# Designing a minibinder for a Streptomyces BetI-type repressor domain

The target is a BetI-type transcriptional repressor C-terminal domain-containing protein from Streptomyces.

Target sequence: MERAGYTRGAFYGNFDGKQQLILALLEQRTERELAEVQALSANAGSFEETIEHLRTWHRERDKNFASWLALRTELWLYGMRDPAVLSVLADRERRSREAMTQALTQGFAARSVTPPAPVELLALIVHALDDGLSIQRVLSAGESPAGGVMDVVDLLMRSWTALARAGTTEPTGPPAPESGTTP

Starting binder sequence: SLGEGMTPPEGMALVYEKIRQLKASSDKKERKRLKRDIIIILLNLLENADSGKARESYLDLGDEVIHM

A model of the two together, with the target as the first chain:
Amino acid sequence: MERAGYTRGAFYGNFDGKQQLILALLEQRTERELAEVQALSANAGSFEETIEHLRTWHRERDKNFASWLALRTELWLYGMRDPAVLSVLADRERRSREAMTQALTQGFAARSVTPPAPVELLALIVHALDDGLSIQRVLSAGESPAGGVMDVVDLLMRSWTALARAGTTEPTGPPAPESGTTP
Amino acid sequence: SLGEGMTPPEGMALVYEKIRQLKASSDKKERKRLKRDIIIILLNLLENADSGKARESYLDLGDEVIHM
Repeated sequence: MERAGYTRGAFYGNFDGKQQLILALLEQRTERELAEVQALSANAGSFEETIEHLRTWHRERDKNFASWLALRTELWLYGMRDPAVLSVLADRERRSREAMTQALTQGFAARSVTPPAPVELLALIVHALDDGLSIQRVLSAGESPAGGVMDVVDLLMRSWTALARAGTTEPTGPPAPESGTTP
Repeated sequence: SLGEGMTPPEGMALVYEKIRQLKASSDKKERKRLKRDIIIILLNLLENADSGKARESYLDLGDEVIHM
């Protein structure tokens, strides 16, 4: 449960105020969540099973959703004013995007298609949509059609797979009478 | 880790016992260790908190302990 200096310093008596506790909590939670998602993916027998396991996992996380969004928002504001906090937040975000990149790569491989765009971009799209959907759930208070980020991921994977297959459908060859002339 | 697997009442009982020890101690190394132990327990309580009110109370207590 530690990152080098930052979390270690907190455990050795460098805790000052709520900021250090919140950062330590964020680090601990990020490490645990990434490990849990990785284990769910590793223990699934298919991409569809992975999606279903993650739906359940997200549902369990939703019971304190508004409180966690508020905490995250407070940390983002702190990061705007403190480069050390920003660095921790940026590292957390990067690790989450890397985990998503790996999951998407496995998903495209399981469907036997080449991704239609760099997978890092696709992971960023999912990550950004998750952030936006989180805000909308609080603002819309149950007025939005239900569906977690996993419904979005499922829709996007189906769409990206269709796009990838259309991109690999090529004409059966150049026209034979490409004028028979050679360039 | 310390406090892992404890119910909220069990975790808080251990926190308060360590706070009692902290208030009774004048040894710098012992005080530092006690503060660290309390913070570790509070982090586990925070992670498993089921309300914003519980989370806020754990944060407030942790802040108080850090400044003891």

Every structure and binding change described here is a computational prediction, not a measurement.

## The binder's second and third helices

The first candidate carries two binder mutations, Asp50Ser in a loop and Leu59Phe in helix 3. The starting design has no reliable placement on the target, so neither original residue has known partners. The pair is predicted to be harmful. Its placement is also uncertain, and the starting sequence remains the working design.

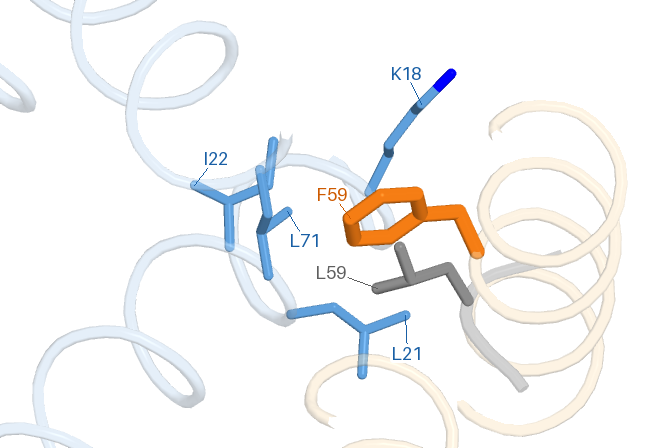
Leu59Phe is shown near target Lys18, Leu21, Ile22 and Leu71, with the old side chain gray, the new one orange and target residues blue. The close-ups each come from a single predicted structure, whose polar contacts are dashed; some don't hold up in repeat predictions, and the text doesn't count them.

Glu47Phe in helix 2 and Arg55Tyr in helix 3 replace two charged residues, neither with assignable contacts, by aromatic ones. This candidate underperforms in silico, and no dependable binding mode emerges to explain why.

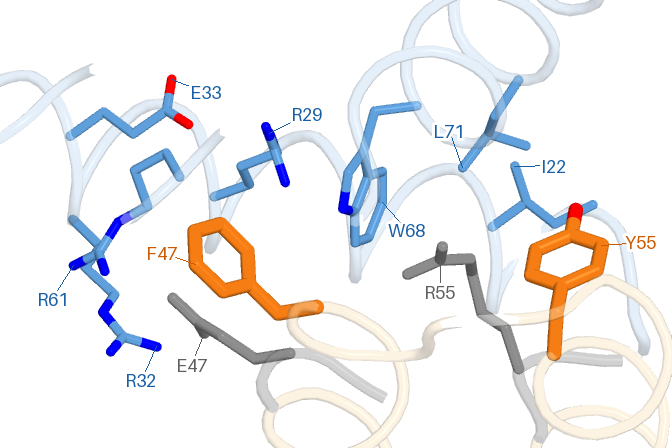
Glu47Phe and Arg55Tyr are shown with target residues including Arg29, Arg32, Trp68 and Leu71.

Arg36Lys and Asn44Arg, both in helix 2, keep one positive charge and add another at sites without established partners. The combination is predicted to be harmless, but it leaves the docking unresolved and is not kept.

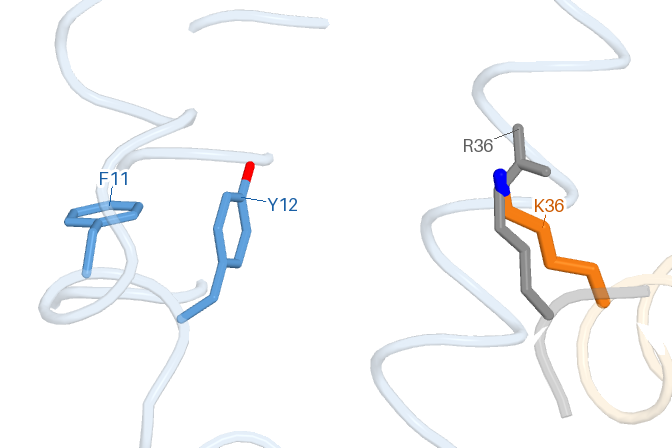
Arg36Lys is shown beside target Phe11 and Tyr12.

In helix 3, Arg55Glu reverses a charge and His67Gly removes a side chain, again with no known contacts to lose. The pair is expected to reduce affinity. Glycine tends to destabilize helices, but without a credible complex that explanation is only a guess.

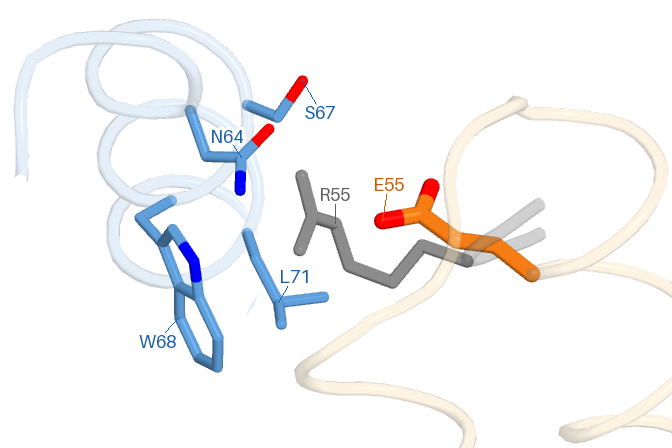
Arg55Glu is shown with target Asn64, Ser67, Trp68 and Leu71.

Asn44His in helix 2 comes with Ala49Ile in the following loop, enlarging two residues whose partners are unknown. Predicted binding is about the same, the placement stays uncertain, and neither mutation is retained.

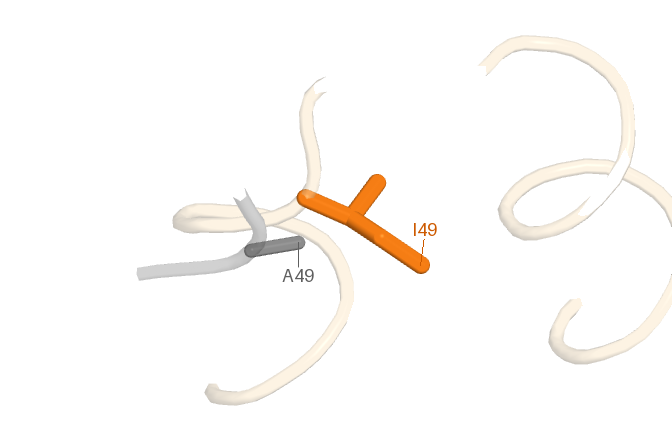
Ala49Ile is shown with no target residue close enough to draw.

Ile39Phe and Glu47Ala add a ring and remove an acid in helix 2, where contacts are still undefined. The candidate is predicted to bind more weakly, with no trustworthy interface to suggest a cause.

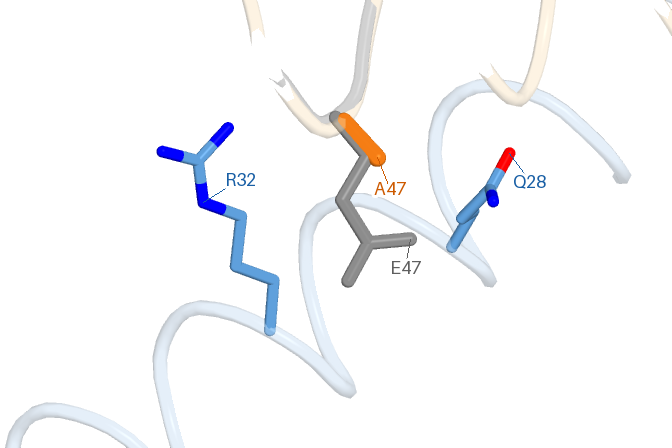
Glu47Ala is shown near target Gln28 and Arg32, with the old binder laid onto the new pose.

Ile40Lys puts a charge into helix 2, while Leu59Val shortens a hydrophobic side chain in helix 3. Neither old residue has an identified partner. Together they underperform in silico, and the model again cannot settle on a placement.

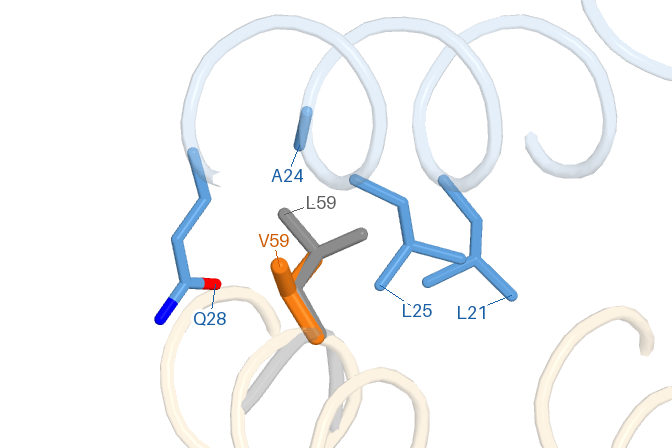
Leu59Val is shown near target Leu21, Ala24, Leu25 and Gln28, with the old binder laid onto the new pose.

Arg55Met and Glu56Gln neutralize adjacent helix 3 residues, both without defined contacts. This candidate is expected to enhance affinity greatly and becomes the working design. The binder now docks convincingly, with Met55 against target Asn64, Ser67 and Trp68, and Gln56 just grazing target Lys18. A flexible, uncharged methionine plausibly suits the tryptophan's neighborhood better than arginine does, although the two mutations are not tested separately.

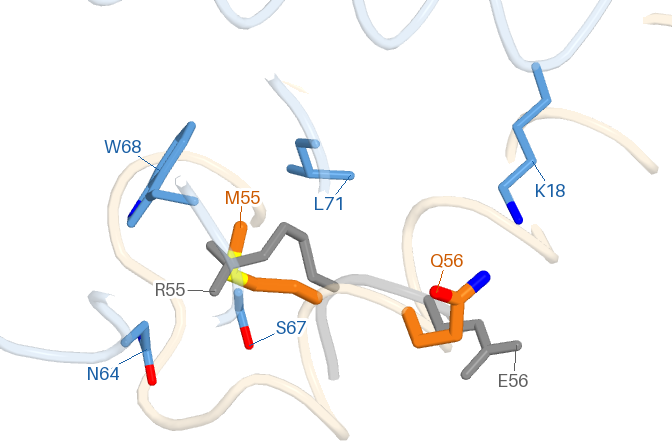
Arg55Met and Glu56Gln are shown with target Lys18, Asn64, Ser67, Trp68 and Leu71.

## Around target Leu21, Leu25 and Arg32

Leu43Val shortens a helix 2 residue that rests against target Tyr12, Leu21, Ala24 and Leu25. It is paired with Gly52Leu in helix 3, where the glycine backbone hydrogen-bonds to target Asn64. The candidate is predicted to bind far more weakly, and the defined binding mode disappears. Valine may fall short of the hydrophobic patch, or leucine may crowd the close backbone approach.

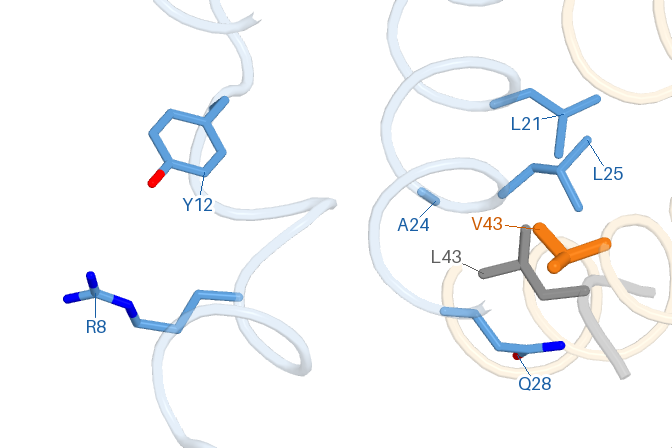
Leu43Val is shown with target residues including Tyr12, Leu21, Ala24 and Leu25.

Next, Glu47Lys is combined with Leu59Phe. Binder Glu47 hydrogen-bonds to target Gln28, lies against Arg29 and Arg32, and forms a salt bridge with Arg32. Binder Leu59 contacts target Lys18, Leu21 and Leu71. The pair is predicted to be very harmful, and reliable docking is lost. Lysine facing two arginines would probably be repelled, but phenylalanine may also fit poorly, as it appears in the first candidate too.

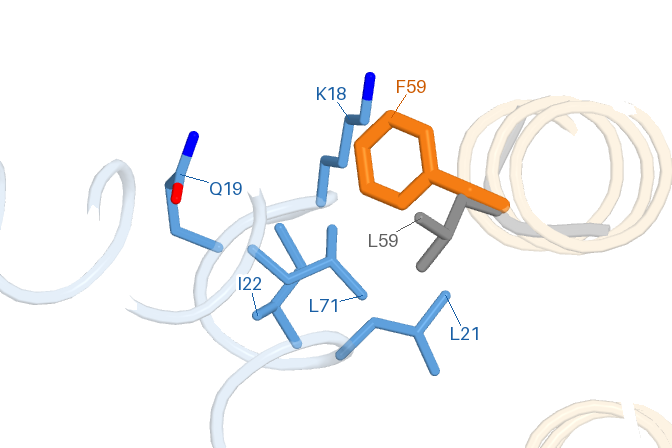
Leu59Phe is shown near target Lys18, Leu21, Ile22 and Leu71, with the variant laid onto the earlier design's pose.

Tyr16Asn alters a helix 1 residue with no lasting target contact, and Leu46Met alters a helix 2 residue that touches target Leu25. This candidate outperforms the working design in silico and replaces it. Asn16 makes no consistent contact either, and Met46 still meets Leu25. Elsewhere, binder Glu47 gains contact with target Trp68, while binder Asp60 loses its salt bridge to target Lys18. These shifts do not clearly explain the gain.

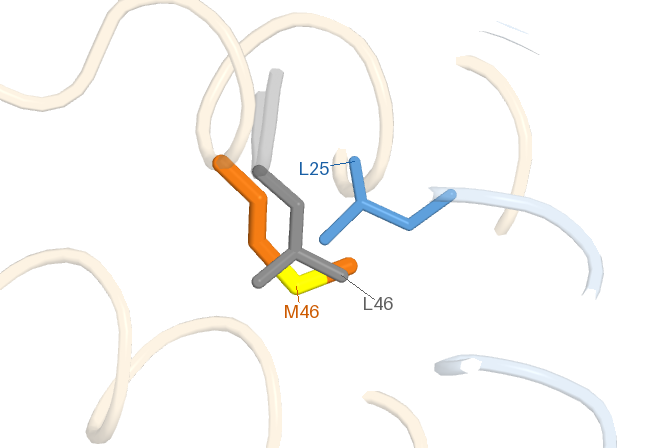
Leu46Met is shown beside target Leu25.

Glu47Asp shortens the acid that engages target Gln28, Arg32 and Trp68, and Gly62Val enlarges a helix 3 residue that only brushes target Leu21. Affinity is expected to fall sharply. Asp47 forms salt bridges with target Arg29 and Arg32 but no longer reaches Gln28 or Trp68. Val62 presses on target Leu21, while binder Ile39 loses that partner and binder Asp63 lets go of target Lys18. Charge alone may be insufficient at position 47, or valine may wedge the surfaces apart.

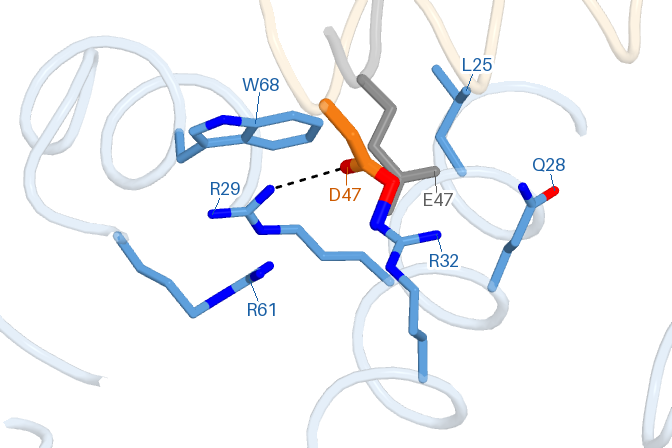
Glu47Asp is shown with target residues including Gln28, Arg29, Arg32 and Trp68.

Ile39Trp enlarges a helix 2 residue lying on target Leu21. Its companion, Ala49His, changes a loop residue whose backbone hydrogen-bonds to target Lys63 and Asn64. The candidate underperforms badly in silico. Trp39 adds target Gln20, and His49 contacts target Asn64, Ser67 and Trp68, hydrogen-bonding to the serine. However, the bonds from binder residues 49 and 50 to target Lys63 disappear, as does that from binder Gly52 to target Asn64. The extra bulk probably unseats the loop, a reminder that new contacts can cost existing ones.

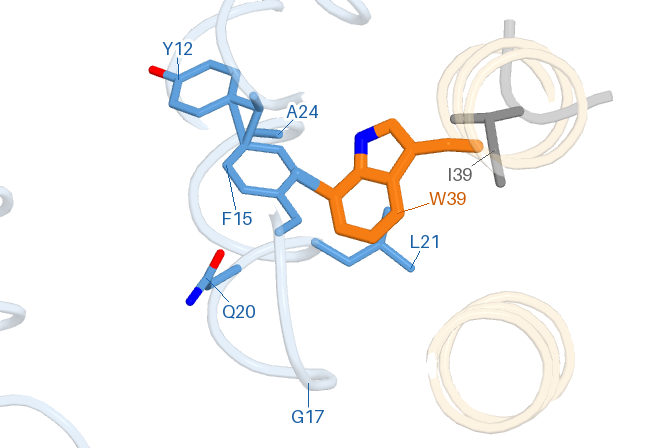
Ile39Trp is shown with target residues including Tyr12, Phe15, Gln20 and Leu21.

Ile40Thr and Met46Ala shrink two helix 2 residues, the first barely reaching target Arg8 and the second resting on target Leu25. The candidate is predicted to bind more tightly and becomes the working design. Thr40 meets target Tyr12, and Ala46 keeps the Leu25 contact. Binder Glu4 gains a salt bridge to target Arg32, and binder Asn44 a hydrogen bond to target Gln28. Binder Leu59 moves from target Lys18 and Ile22 to Leu25, which binder Leu43 releases. Smaller side chains may let the helices settle more comfortably, though neither mutation can be credited alone.

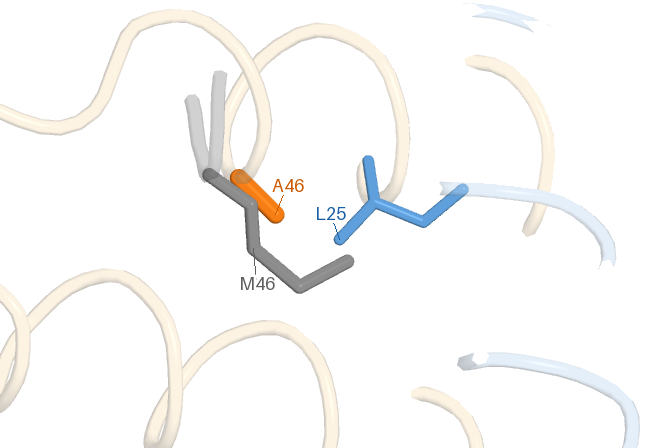
Met46Ala is shown beside target Leu25.

## The polar rim and the patch around target Trp68

Asn44Asp charges a helix 2 residue that hydrogen-bonds to target Gln28 and Arg32. Asp63Glu lengthens a helix 3 residue that touches target Lys18 and bonds to its backbone. The pair is predicted to be harmless, with no gain, and is not kept. Asp44 merely skims Gln28, Glu63 touches Lys18 without the hydrogen bond, and binder Glu4 loses its salt bridge. These polar links therefore seem dispensable.

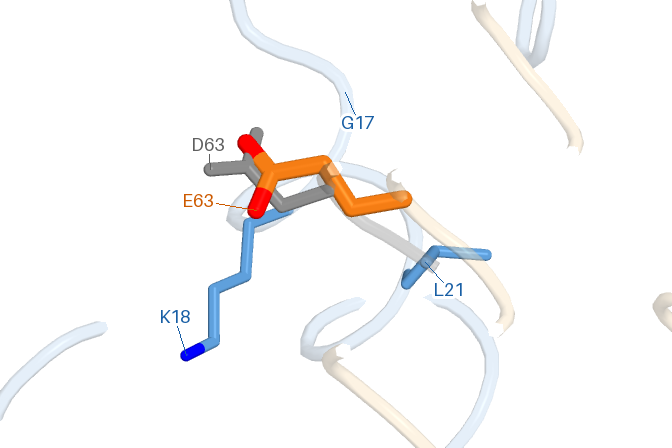
Asp63Glu is shown with target Gly17, Lys18 and Leu21.

Ala46Phe places a ring where alanine meets target Leu25, and Asp50Gln neutralizes the loop residue that forms a salt bridge with target Lys63. This combination is expected to reduce affinity greatly. Phe46 spans target Leu25, Trp68 and Leu71, while Gln50 only grazes target Lys63 and Asn64. Binder Leu59 loses target Leu25 and Leu71, and binder Glu47 loses Trp68. The ring may displace its own neighbors, though the missing salt bridge could contribute.

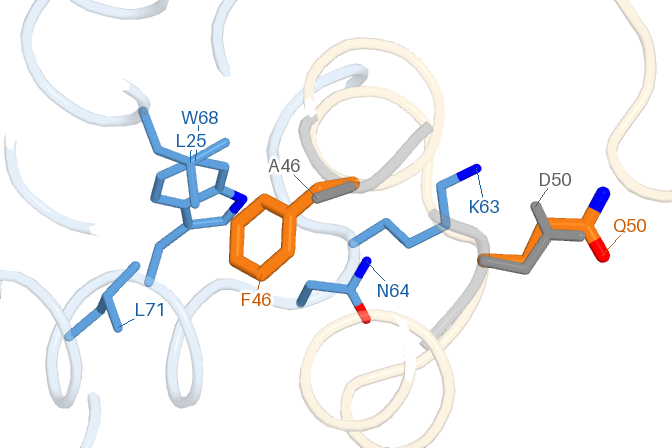
Ala46Phe and Asp50Gln are shown with target Leu25, Lys63, Asn64, Trp68 and Leu71.

Arg36Ser trims a helix 2 residue touching target Gly9, while Met55Phe stiffens the side chain lying against target Asn64, Trp68 and Leu71. The candidate is predicted to bind much more weakly. Ser36 contacts target Tyr12, and Phe55 contacts target Leu25, Ser67, Trp68 and Leu71. Binder Ala46 loses target Leu25, and binder Ile66 loses target Leu21. A rigid ring may fit this patch less well than methionine, consistent with the earlier candidate carrying Tyr55.

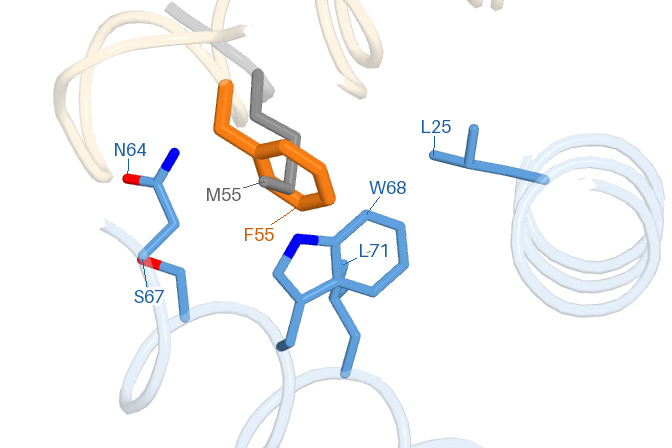
Met55Phe is shown with target Leu25, Asn64, Ser67, Trp68 and Leu71.

Arg36Ile and Asp50Asn revisit the binder residues that contact target Gly9 and Lys63, respectively. The candidate performs about equally in silico, so the working design stands. Ile36 shifts to target Tyr12, and Asn50 lightly touches target Lys63 and Asn64 without a salt bridge. Since both charges can apparently go, the phenylalanines are the likelier causes of the two preceding losses, although the replacements at 36 and 50 differ.

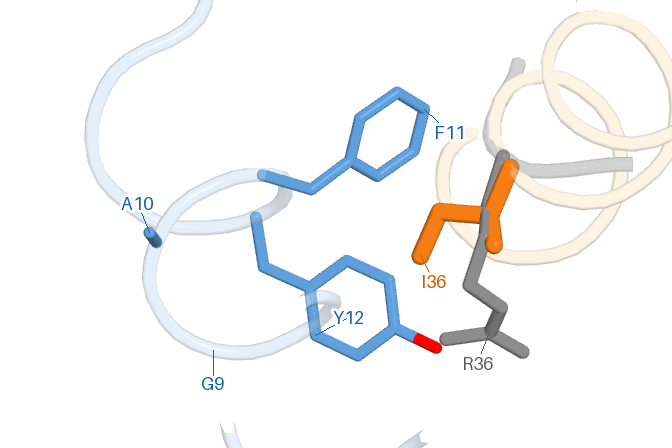
Arg36Ile is shown with target Gly9, Ala10, Phe11 and Tyr12.

## What this target wants from a binder

The best design carries Tyr16Asn, Ile40Thr, Leu46Ala, Arg55Met and Glu56Gln. It has a confidently modelled interface and is predicted to bind far more tightly than the starting design.

Final binder sequence: SLGEGMTPPEGMALVNEKIRQLKASSDKKERKRLKRDIITILLNLAENADSGKAMQSYLDLGDEVIHM

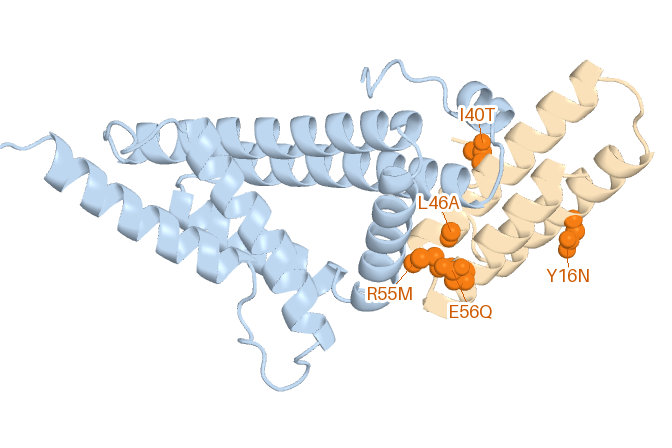
The whole final complex is shown with the target pale blue, the binder pale orange and side chains that differ from the start as orange spheres.

The predictions favor moderately sized hydrophobic side chains on binder helices 2 and 3. Ile39, Leu43 and Ile66 cover target Tyr12, Phe15, Leu21 and Ala24, while Leu59 meets target Leu25 and Leu71, and a flexible Met55 lies against target Trp68. Smaller residues suit binder positions 40 and 46, with threonine by target Tyr12 and alanine by target Leu25.

Among polar contacts, the predictions favor glutamate at binder position 47, with the charge and reach to engage target Gln28, Arg32 and Trp68. They also favor keeping Ala49 and Gly52, whose backbones bond to target Asn64. Binder Gln56, Asp60 and Asp63 surround target Lys18, while positions 36, 44, 50 and 63 appear to tolerate some substitution.

The changes to avoid are aromatic rings at binder positions 39, 46, 55 and 59, added bulk at 52 and 62, shortening Leu43, and replacing Glu47. Because every candidate carries two mutations, each of these preferences remains an inference from paired changes.